Client: The target is a CENP-V/GFA domain-containing protein from Acinetobacter.

Target sequence: MYTASCLCGGIQLRIHSEIPQIFVCHCQQCQKAQGSAFVAIAPIQTKDLEIVQGQALFQEYYATENKKRTFCKRCASPLFSARLDLPDVVRLRVGIVNEPVQGKIVSHAFTNNKAAWFEILDDAPQFAQALC

Starting binder: GKVYYSESGKVSVEVNDNGDLMVEMPNMAMQVIPEPDKVYVYELFADEKHGEDEIEVKIVSKETAKEEILEIAKKYSDEAVELLKKVLQ

Modelled complex:
Amino acid sequence: MYTASCLCGGIQLRIHSEIPQIFVCHCQQCQKAQGSAFVAIAPIQTKDLEIVQGQALFQEYYATENKKRTFCKRCASPLFSARLDLPDVVRLRVGIVNEPVQGKIVSHAFTNNKAAWFEILDDAPQFAQALC
Amino acid sequence: GKVYYSESGKVSVEVNDNGDLMVEMPNMAMQVIPEPDKVYVYELFADEKHGEDEIEVKIVSKETAKEEILEIAKKYSDEAVELLKKVLQ
């Protein structure tokens, strides 16, 4: 079990599962959304994500009609994203987890958009785009 | 890892040394990651218009993993099912 919180602490979550696999996306939308070289996500079953406090601080940005990103409206911390047609899974931003995550990076997507100043040093599979 | 191709070349299965599978199809992939007591089966969808990964996960027992992997693959490609049957014997 893990805990997670936004930067200001107003949102507090519990994750009632292991986080054994981490996925990294290098696409430009993810770079902009994180303000960084990539996003690191963990797919979490929605039933395992508990909102302990701060649900009123959730703000959503709809990248498409089917894809939303949830963040803290007070401190801007990105929290997770979801597809509306796949409501049983959220894609948790691993960086908001408070405890050391025991998982490993298992793939890199959209490496054709990888930041030129960042170098991937692990052995995980790399995909130029998600898949072609 | 050893890579197997369908006759059309449109589908491949890679078996890594650690037992992970990567199944590549024209518009999606499956990534299968066995752990000591369970198997994670990921469906990875490409959305080039939005440049974002879309991931679905199913956690299955080792006893049902072969059937679950084949059932998921059947949603997308008969060639993937046939190739996986050979690989998963």

Consultant: Every structure and effect on binding discussed here is computed, not measured.

Client: How does Ile55Arg + Ile59Ser, in the binder's sixth strand, fare?

Consultant: It gives a predicted loss. Neither this candidate nor the starting binder is placed reliably on the target, so contacts cannot explain it. Both mutations remove hydrophobic side chains that suit a strand, which may matter. The starting binder remains the parent, the design we build on.

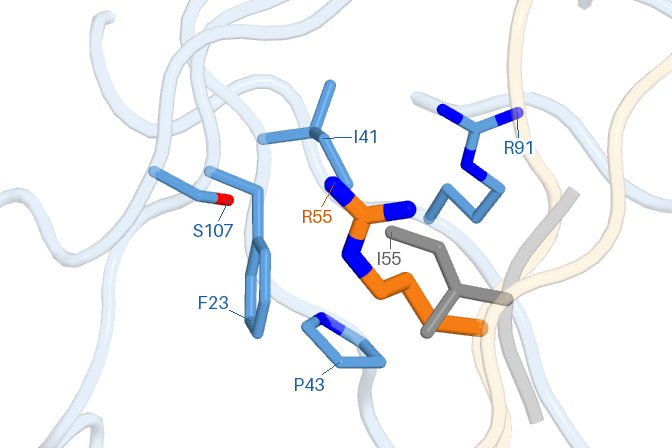
Ile55Arg, with the old side chain gray, the new one orange, and target Phe23, Ile41, Pro43, Arg91 and Ser107 blue. These views use one predicted model apiece and draw its polar contacts as dashes; the description keeps to bonds found in a majority of the models.

Client: What about Glu56Asn, in the same strand?

Consultant: That is a predicted gain, and it becomes the parent. The binder now has a credible placement, with its Asn56 against target Leu86. A neutral amide may suit that hydrophobic neighbor better than a charge, though there are no trustworthy earlier contacts to compare.

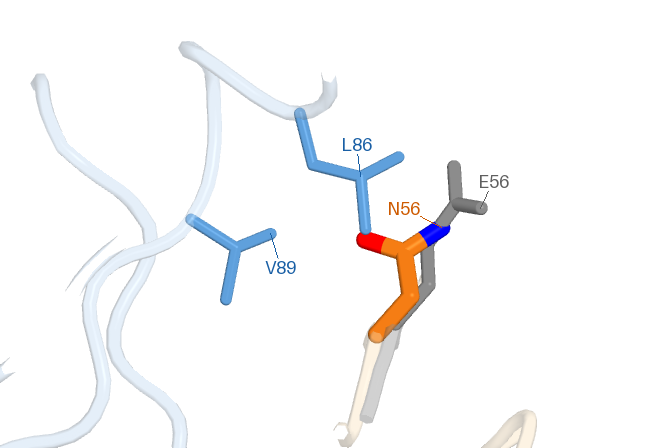
Glu56Asn beside target Leu86 and Val89.

Client: And Ile33Thr, in the fourth strand?

Consultant: A large predicted loss. The parent's Ile33 rests against target Gln21 and Val106, whereas the candidate has no dependable placement. Threonine keeps the branched shape but is smaller and more polar, so hydrophobic bulk probably matters here.

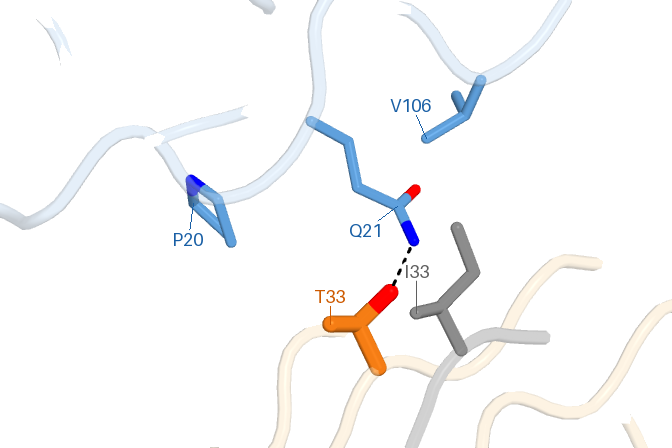
Ile33Thr with target Pro20, Gln21 and Val106.

Client: What happens with Asn27Met + Tyr42Asp, in a loop and the fifth strand?

Consultant: The calculation strongly disfavors it, and the binder's placement becomes uncertain. In the parent, Asn27 only grazes target Leu131, while Tyr42 hydrogen-bonds to target Gln21 and lies against it, Phe23 and Pro43. Losing that ring is the likelier cause, but the mutations are not separated.

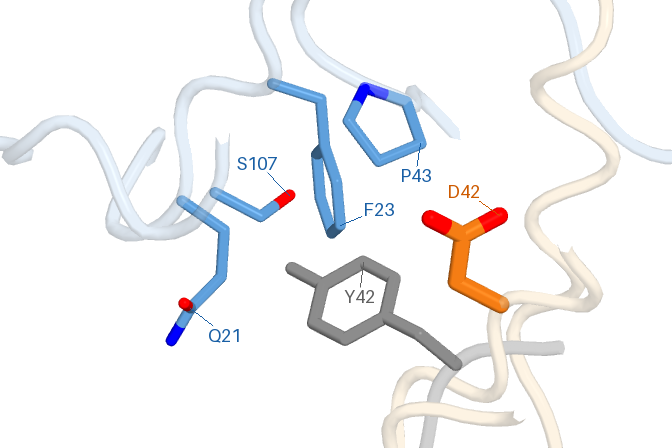
Tyr42Asp with target Gln21, Phe23, Pro43 and Ser107.

Client: How about Glu48Met, in the loop between the fifth and sixth strands?

Consultant: Predicted binding is about the same. The glutamate brushes target Cys132, and methionine instead meets target Phe110. That hydrophobic contact brings no clear benefit, so the parent keeps Glu48.

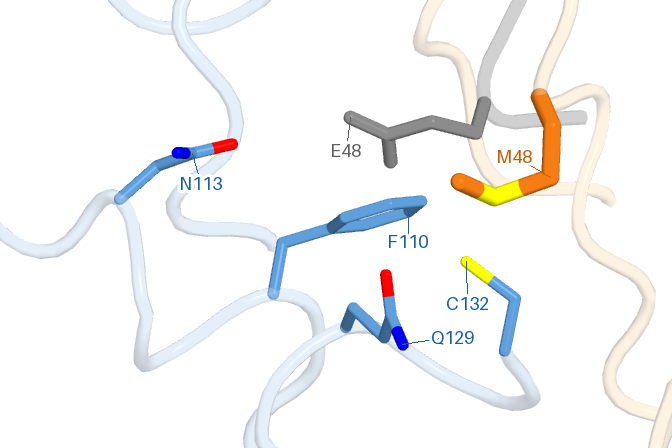
Glu48Met with target Phe110, Asn113, Gln129 and Cys132.

Client: And Val57Met, in the sixth strand?

Consultant: This candidate is a better predicted binder. Valine contacts target Pro43 and Val89; methionine keeps Pro43 and trades Val89 for Ile44 and Gln45. Its longer, flexible side chain seems to fit along that target strand. Met57 is carried forward.

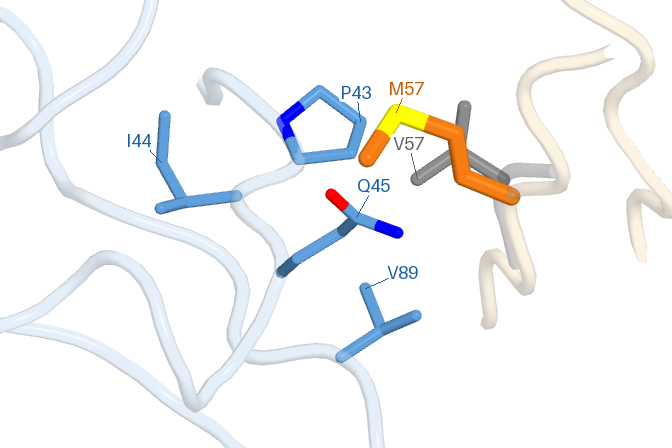
Val57Met with target Pro43, Ile44, Gln45 and Val89.

Client: What does Gln31Tyr do in the fourth strand?

Consultant: It leaves the prediction essentially level. Both side chains hydrogen-bond to the backbone of target Val106; tyrosine also leans on that residue but gives up the hydrogen bond to target Ser107. Elsewhere, binder Glu54 switches its salt bridge from target Arg91 to Arg83. The exchanges may cancel, and Gln31 stays.

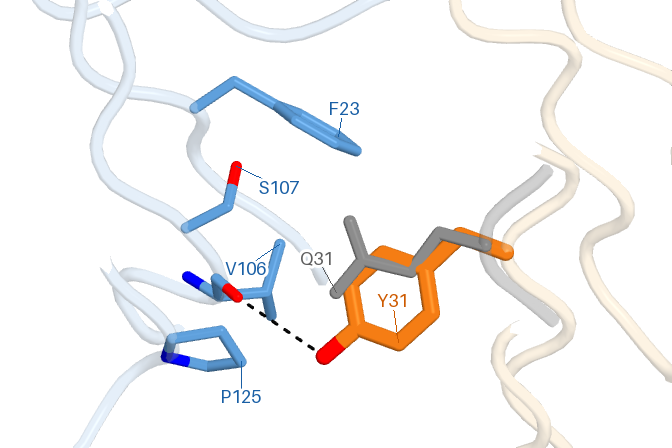
Gln31Tyr with target Phe23, Val106, Ser107 and Pro125.

Client: What about Asp53Val, in the loop before the sixth strand?

Consultant: It is favored by the calculation and joins the parent. Aspartate only skims the target around Cys25, Ala109 and Phe110, while valine settles against Cys25 and Ala109. Binder Ala46 also gains contact with target Phe110, and binder Glu52 with target Cys25 and Ile41. A small hydrophobic group probably seats the loop better on this nonpolar patch.

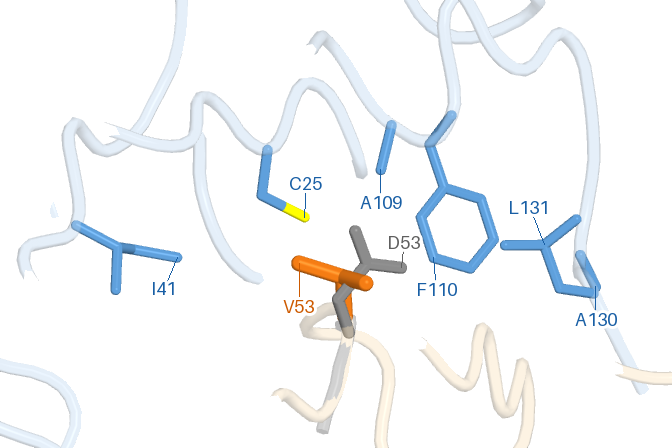
Asp53Val with target Cys25, Ile41, Ala109 and Phe110.

Client: And Phe45Tyr + Glu48Ser, in the fifth strand and the following loop?

Consultant: There is no appreciable predicted change, so neither is kept. Phenylalanine grazes target Leu131, and tyrosine adds only faint contact with target Arg83 and Leu86. Binder Glu48 has no consistent partner in this parent, and serine scarcely reaches target Lys67 and Phe110.

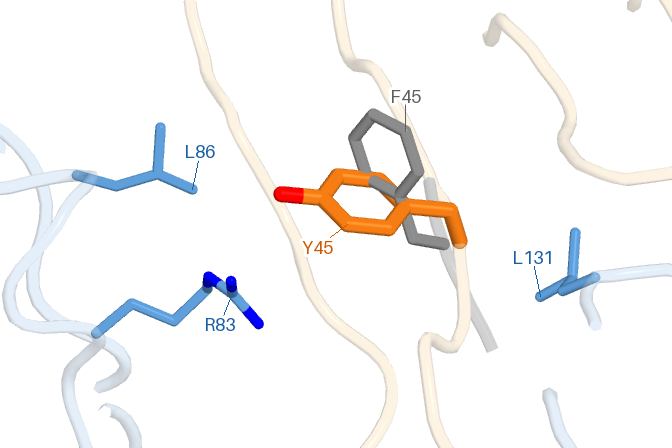
Phe45Tyr with target Arg83, Leu86 and Leu131.

Client: How does Ile55Glu fare in the sixth strand?

Consultant: It is a much poorer predicted binder. Isoleucine sits against target Phe23, Ile41, Pro43 and Arg91. Glutamate forms a salt bridge with that arginine but loses the Ile41 contact, and binder Val53 leaves target Cys25. The salt bridge apparently cannot repay the cost of putting a charge in a largely hydrophobic site.

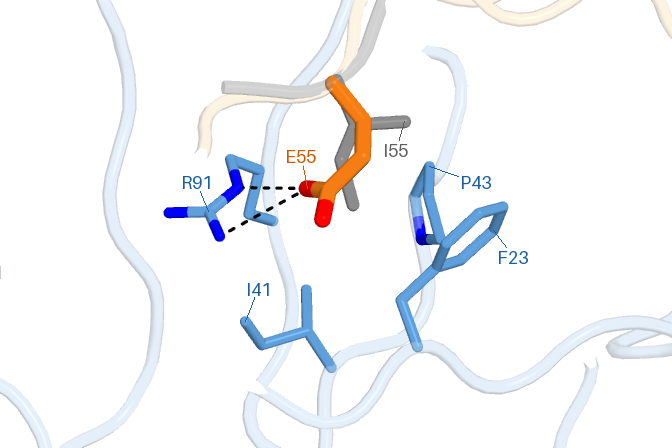
Ile55Glu with target Phe23, Ile41, Pro43 and Arg91.

Client: What of Tyr42Trp + Glu54Phe, in the fifth and sixth strands?

Consultant: The predicted loss is large. Tryptophan retains tyrosine's packing but not its hydrogen bond to target Gln21. Phenylalanine still touches target Arg83, yet forfeits glutamate's salt bridges to target Lys67, Arg83 and Arg91. Removing the acid from that basic cluster plausibly hurts, although either mutation could contribute.

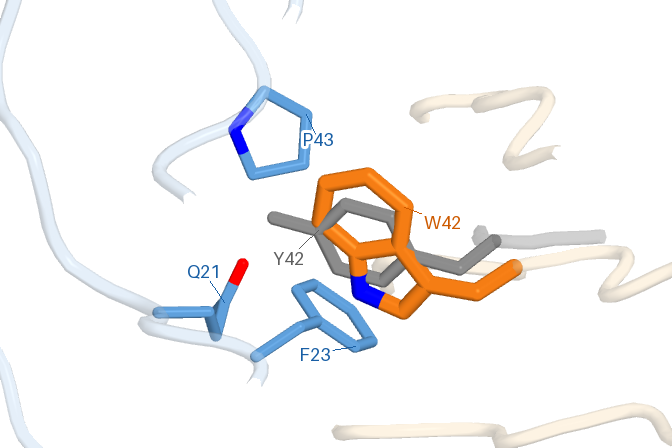
Tyr42Trp with target Gln21, Phe23 and Pro43.

Client: And Glu24Ile, in the third strand?

Consultant: The calculation is indifferent to it. Both side chains lie against target Phe127, perhaps because glutamate's methylene groups already supply enough nonpolar surface. The parent is unchanged.

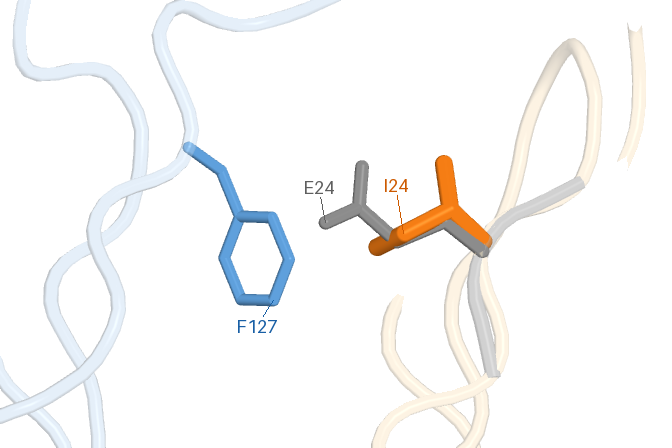
Glu24Ile beside target Phe127.

Client: What about Ala46Phe + Glu54Asp, in the loop and the sixth strand that follows it?

Consultant: Together they give a predicted gain, and both are carried forward. Alanine touches target Phe110 and Ala130, with a backbone hydrogen bond to Leu131; phenylalanine instead spreads across target Ala109, Phe110, Phe127 and Gln129. Aspartate preserves the salt bridges to target Lys67, Arg83 and Arg91.

The loop also gains a salt bridge from binder Asp47 to target Lys67, and backbone hydrogen bonds from binder Glu48 and Gly51 to target Cys132 and Gln29, respectively. Better filling of the aromatic patch may help, but neither mutation can be credited alone.

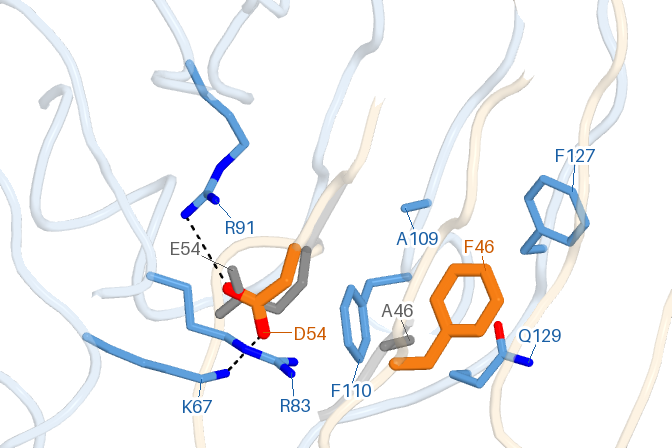
Ala46Phe + Glu54Asp with target Lys67, Arg83, Arg91, Ala109, Phe110, Phe127 and Gln129.

Client: How does Val53Trp do in that loop?

Consultant: It is strongly disfavored by the calculation. Valine fits against target Cys25, Ala109 and Phe110. Tryptophan contacts target Phe110 and Leu131, the binder shifts, and its Phe46 loses target Ala109, Phe127 and Gln129. The site seems to welcome a hydrophobic group but lack room for one this large.

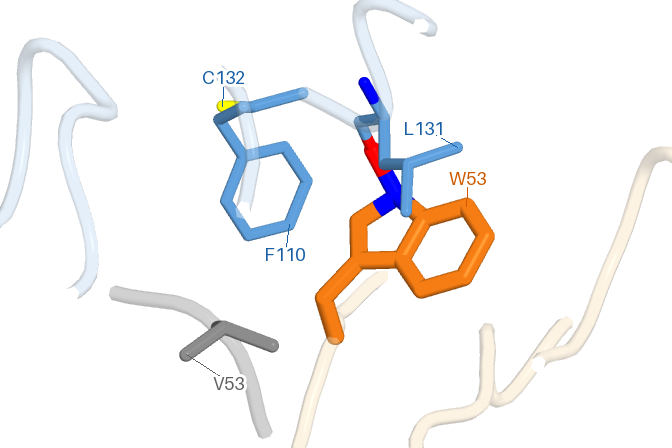
Val53Trp, with the parent overlaid on the candidate's placement, near target Phe110, Leu131 and Cys132.

Client: And Phe46Tyr + Lys49Glu, both in the same loop?

Consultant: That makes a poorer predicted binder. Tyrosine keeps most of phenylalanine's partners but loses target Ala109, while binder position 49 has only glancing contacts either way. The links from binder Asp47 to target Lys67 and binder Glu48 to target Cys132 disappear. The added hydroxyl or the charge reversal in an already acidic loop could be responsible.

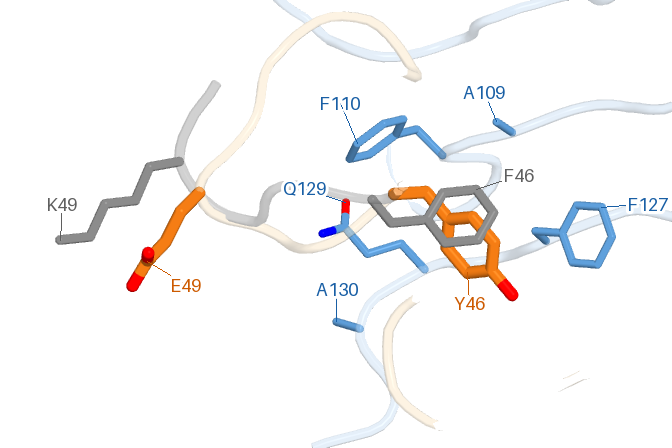
Phe46Tyr + Lys49Glu with target Ala109, Phe110, Phe127, Gln129 and Ala130.

Client: What does Lys49Val + Gly51Asn do there?

Consultant: It brings a predicted loss. Valine meets target Ala130, where lysine made little contact, and asparagine lies against target Gln29 and Lys67 in place of glycine's backbone hydrogen bond to Gln29. However, binder Asp47, Glu48 and His50 lose polar links to the target. Glycine may permit a loop shape that supports them, though this pair does not isolate its role.

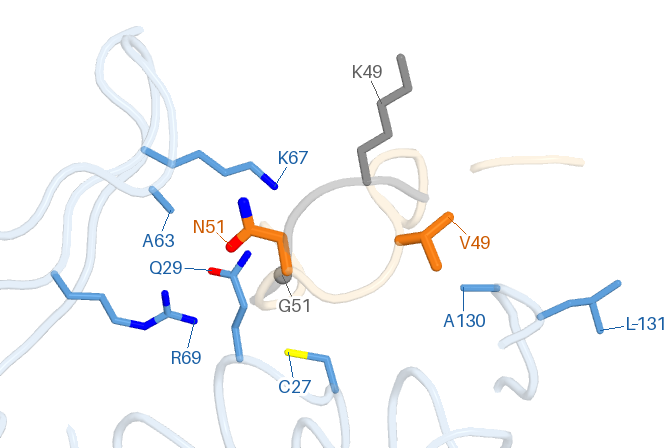
Lys49Val + Gly51Asn with target residues including Gln29, Lys67, Ala130 and Leu131.

Client: How about Glu24Arg, in the third strand?

Consultant: Predicted binding hardly moves, and Glu24 stays. Arginine maintains the contact with target Phe127 and adds a hydrogen bond to the backbone of target Gln126. With acidic, basic and hydrophobic residues faring alike, charge seems unimportant here.

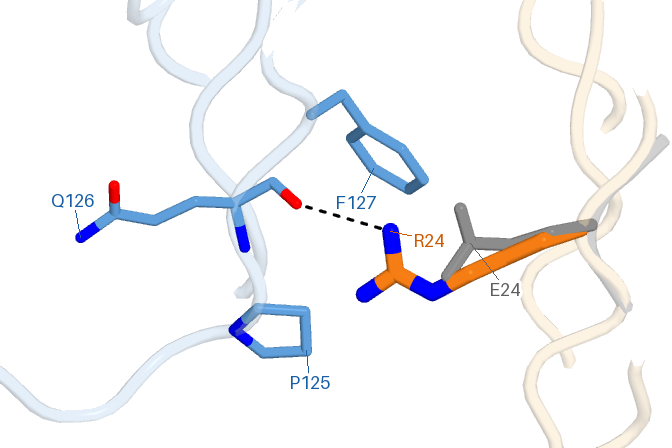
Glu24Arg with target Pro125, Gln126 and Phe127.

Client: And Gln31His + Ile55Val, in the fourth and sixth strands?

Consultant: The calculation disfavors the pair. Histidine still touches target Val106 but lacks glutamine's hydrogen bonds to its backbone and to Ser107. Valine keeps isoleucine's target partners, Phe23, Pro43 and Arg91, with less bulk. Lost hydrogen bonds, looser packing or both may explain it.

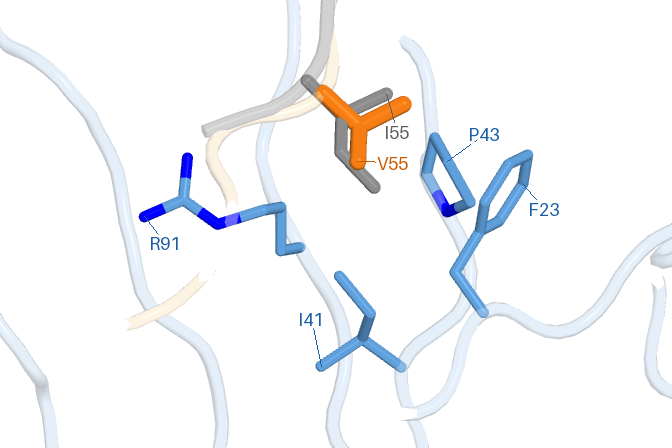
Ile55Val with target Phe23, Ile41, Pro43 and Arg91.

Client: What about His50Leu, in the loop before the sixth strand?

Consultant: The result is a predicted loss. Histidine rests on target Thr64 and Lys67, and its backbone hydrogen-bonds to that lysine. With leucine, the backbone bonds to target Gln29 instead, and binder Asp47 and Glu48 lose their links to target Lys67 and Cys132. Histidine probably helps hold the loop in position.

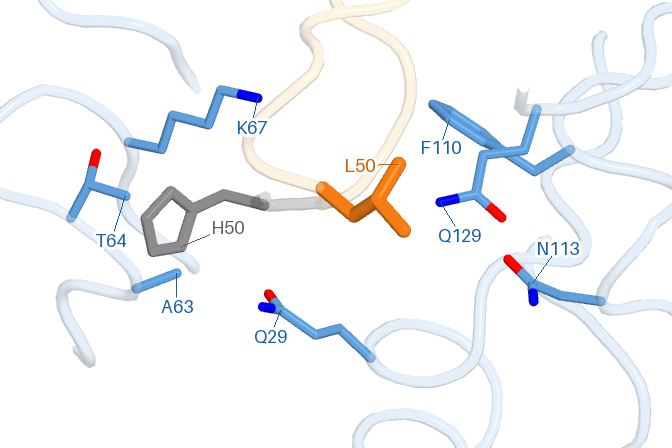
His50Leu with target residues including Gln29, Thr64, Lys67 and Gln129.

Client: Which design comes out best overall?

Consultant: The one carrying Ala46Phe + Asp53Val + Glu54Asp + Glu56Asn + Val57Met, a far better predicted binder than the start.

Its sequence: GKVYYSESGKVSVEVNDNGDLMVEMPNMAMQVIPEPDKVYVYELFFDEKHGEVDINMKIVSKETAKEEILEIAKKYSDEAVELLKKVLQ

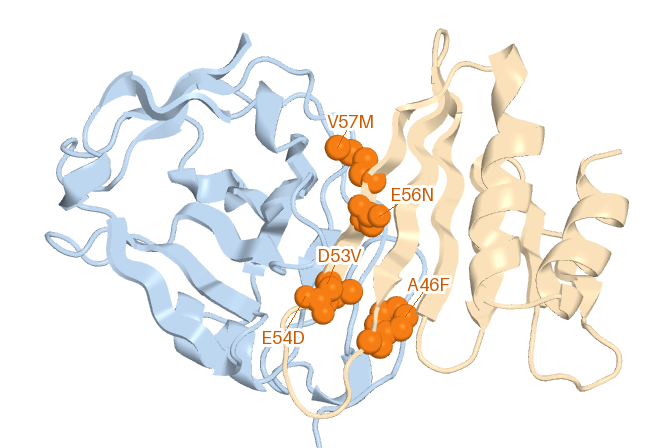
The final complex, with the target pale blue, the binder pale orange and side chains that differ from the start as orange spheres.

Client: So what does this target want from a binder?

Consultant: The predictions favor hydrophobic coverage around target Phe23 and Pro43, supplied by binder Tyr42, Ile55 and Met57, with binder Ile33 and the hydrogen-bonding Gln31 at target Val106. At the patch around target Ala109 and Phe110, they favor a compact hydrophobic residue at binder position 53, accompanied in the best design by Phe46. Beside target Leu86, neutral Asn56 is preferred to glutamate.

Acids fit where the target is basic: binder Asp54 pairs with target Lys67, Arg83 and Arg91, and binder Glu52 with target Arg69, Arg91 and Arg93. Binder positions 24 and 48 tolerate the alternatives tried.

On the binder, the predictions argue against charge at 55, a small polar residue at 33 and great bulk at 53. Paired mutations also suggest keeping Tyr42 and the acid at 54. Avoid disturbing the loop around His50 and Gly51, where a new local contact can come at the expense of its neighbors' bonds.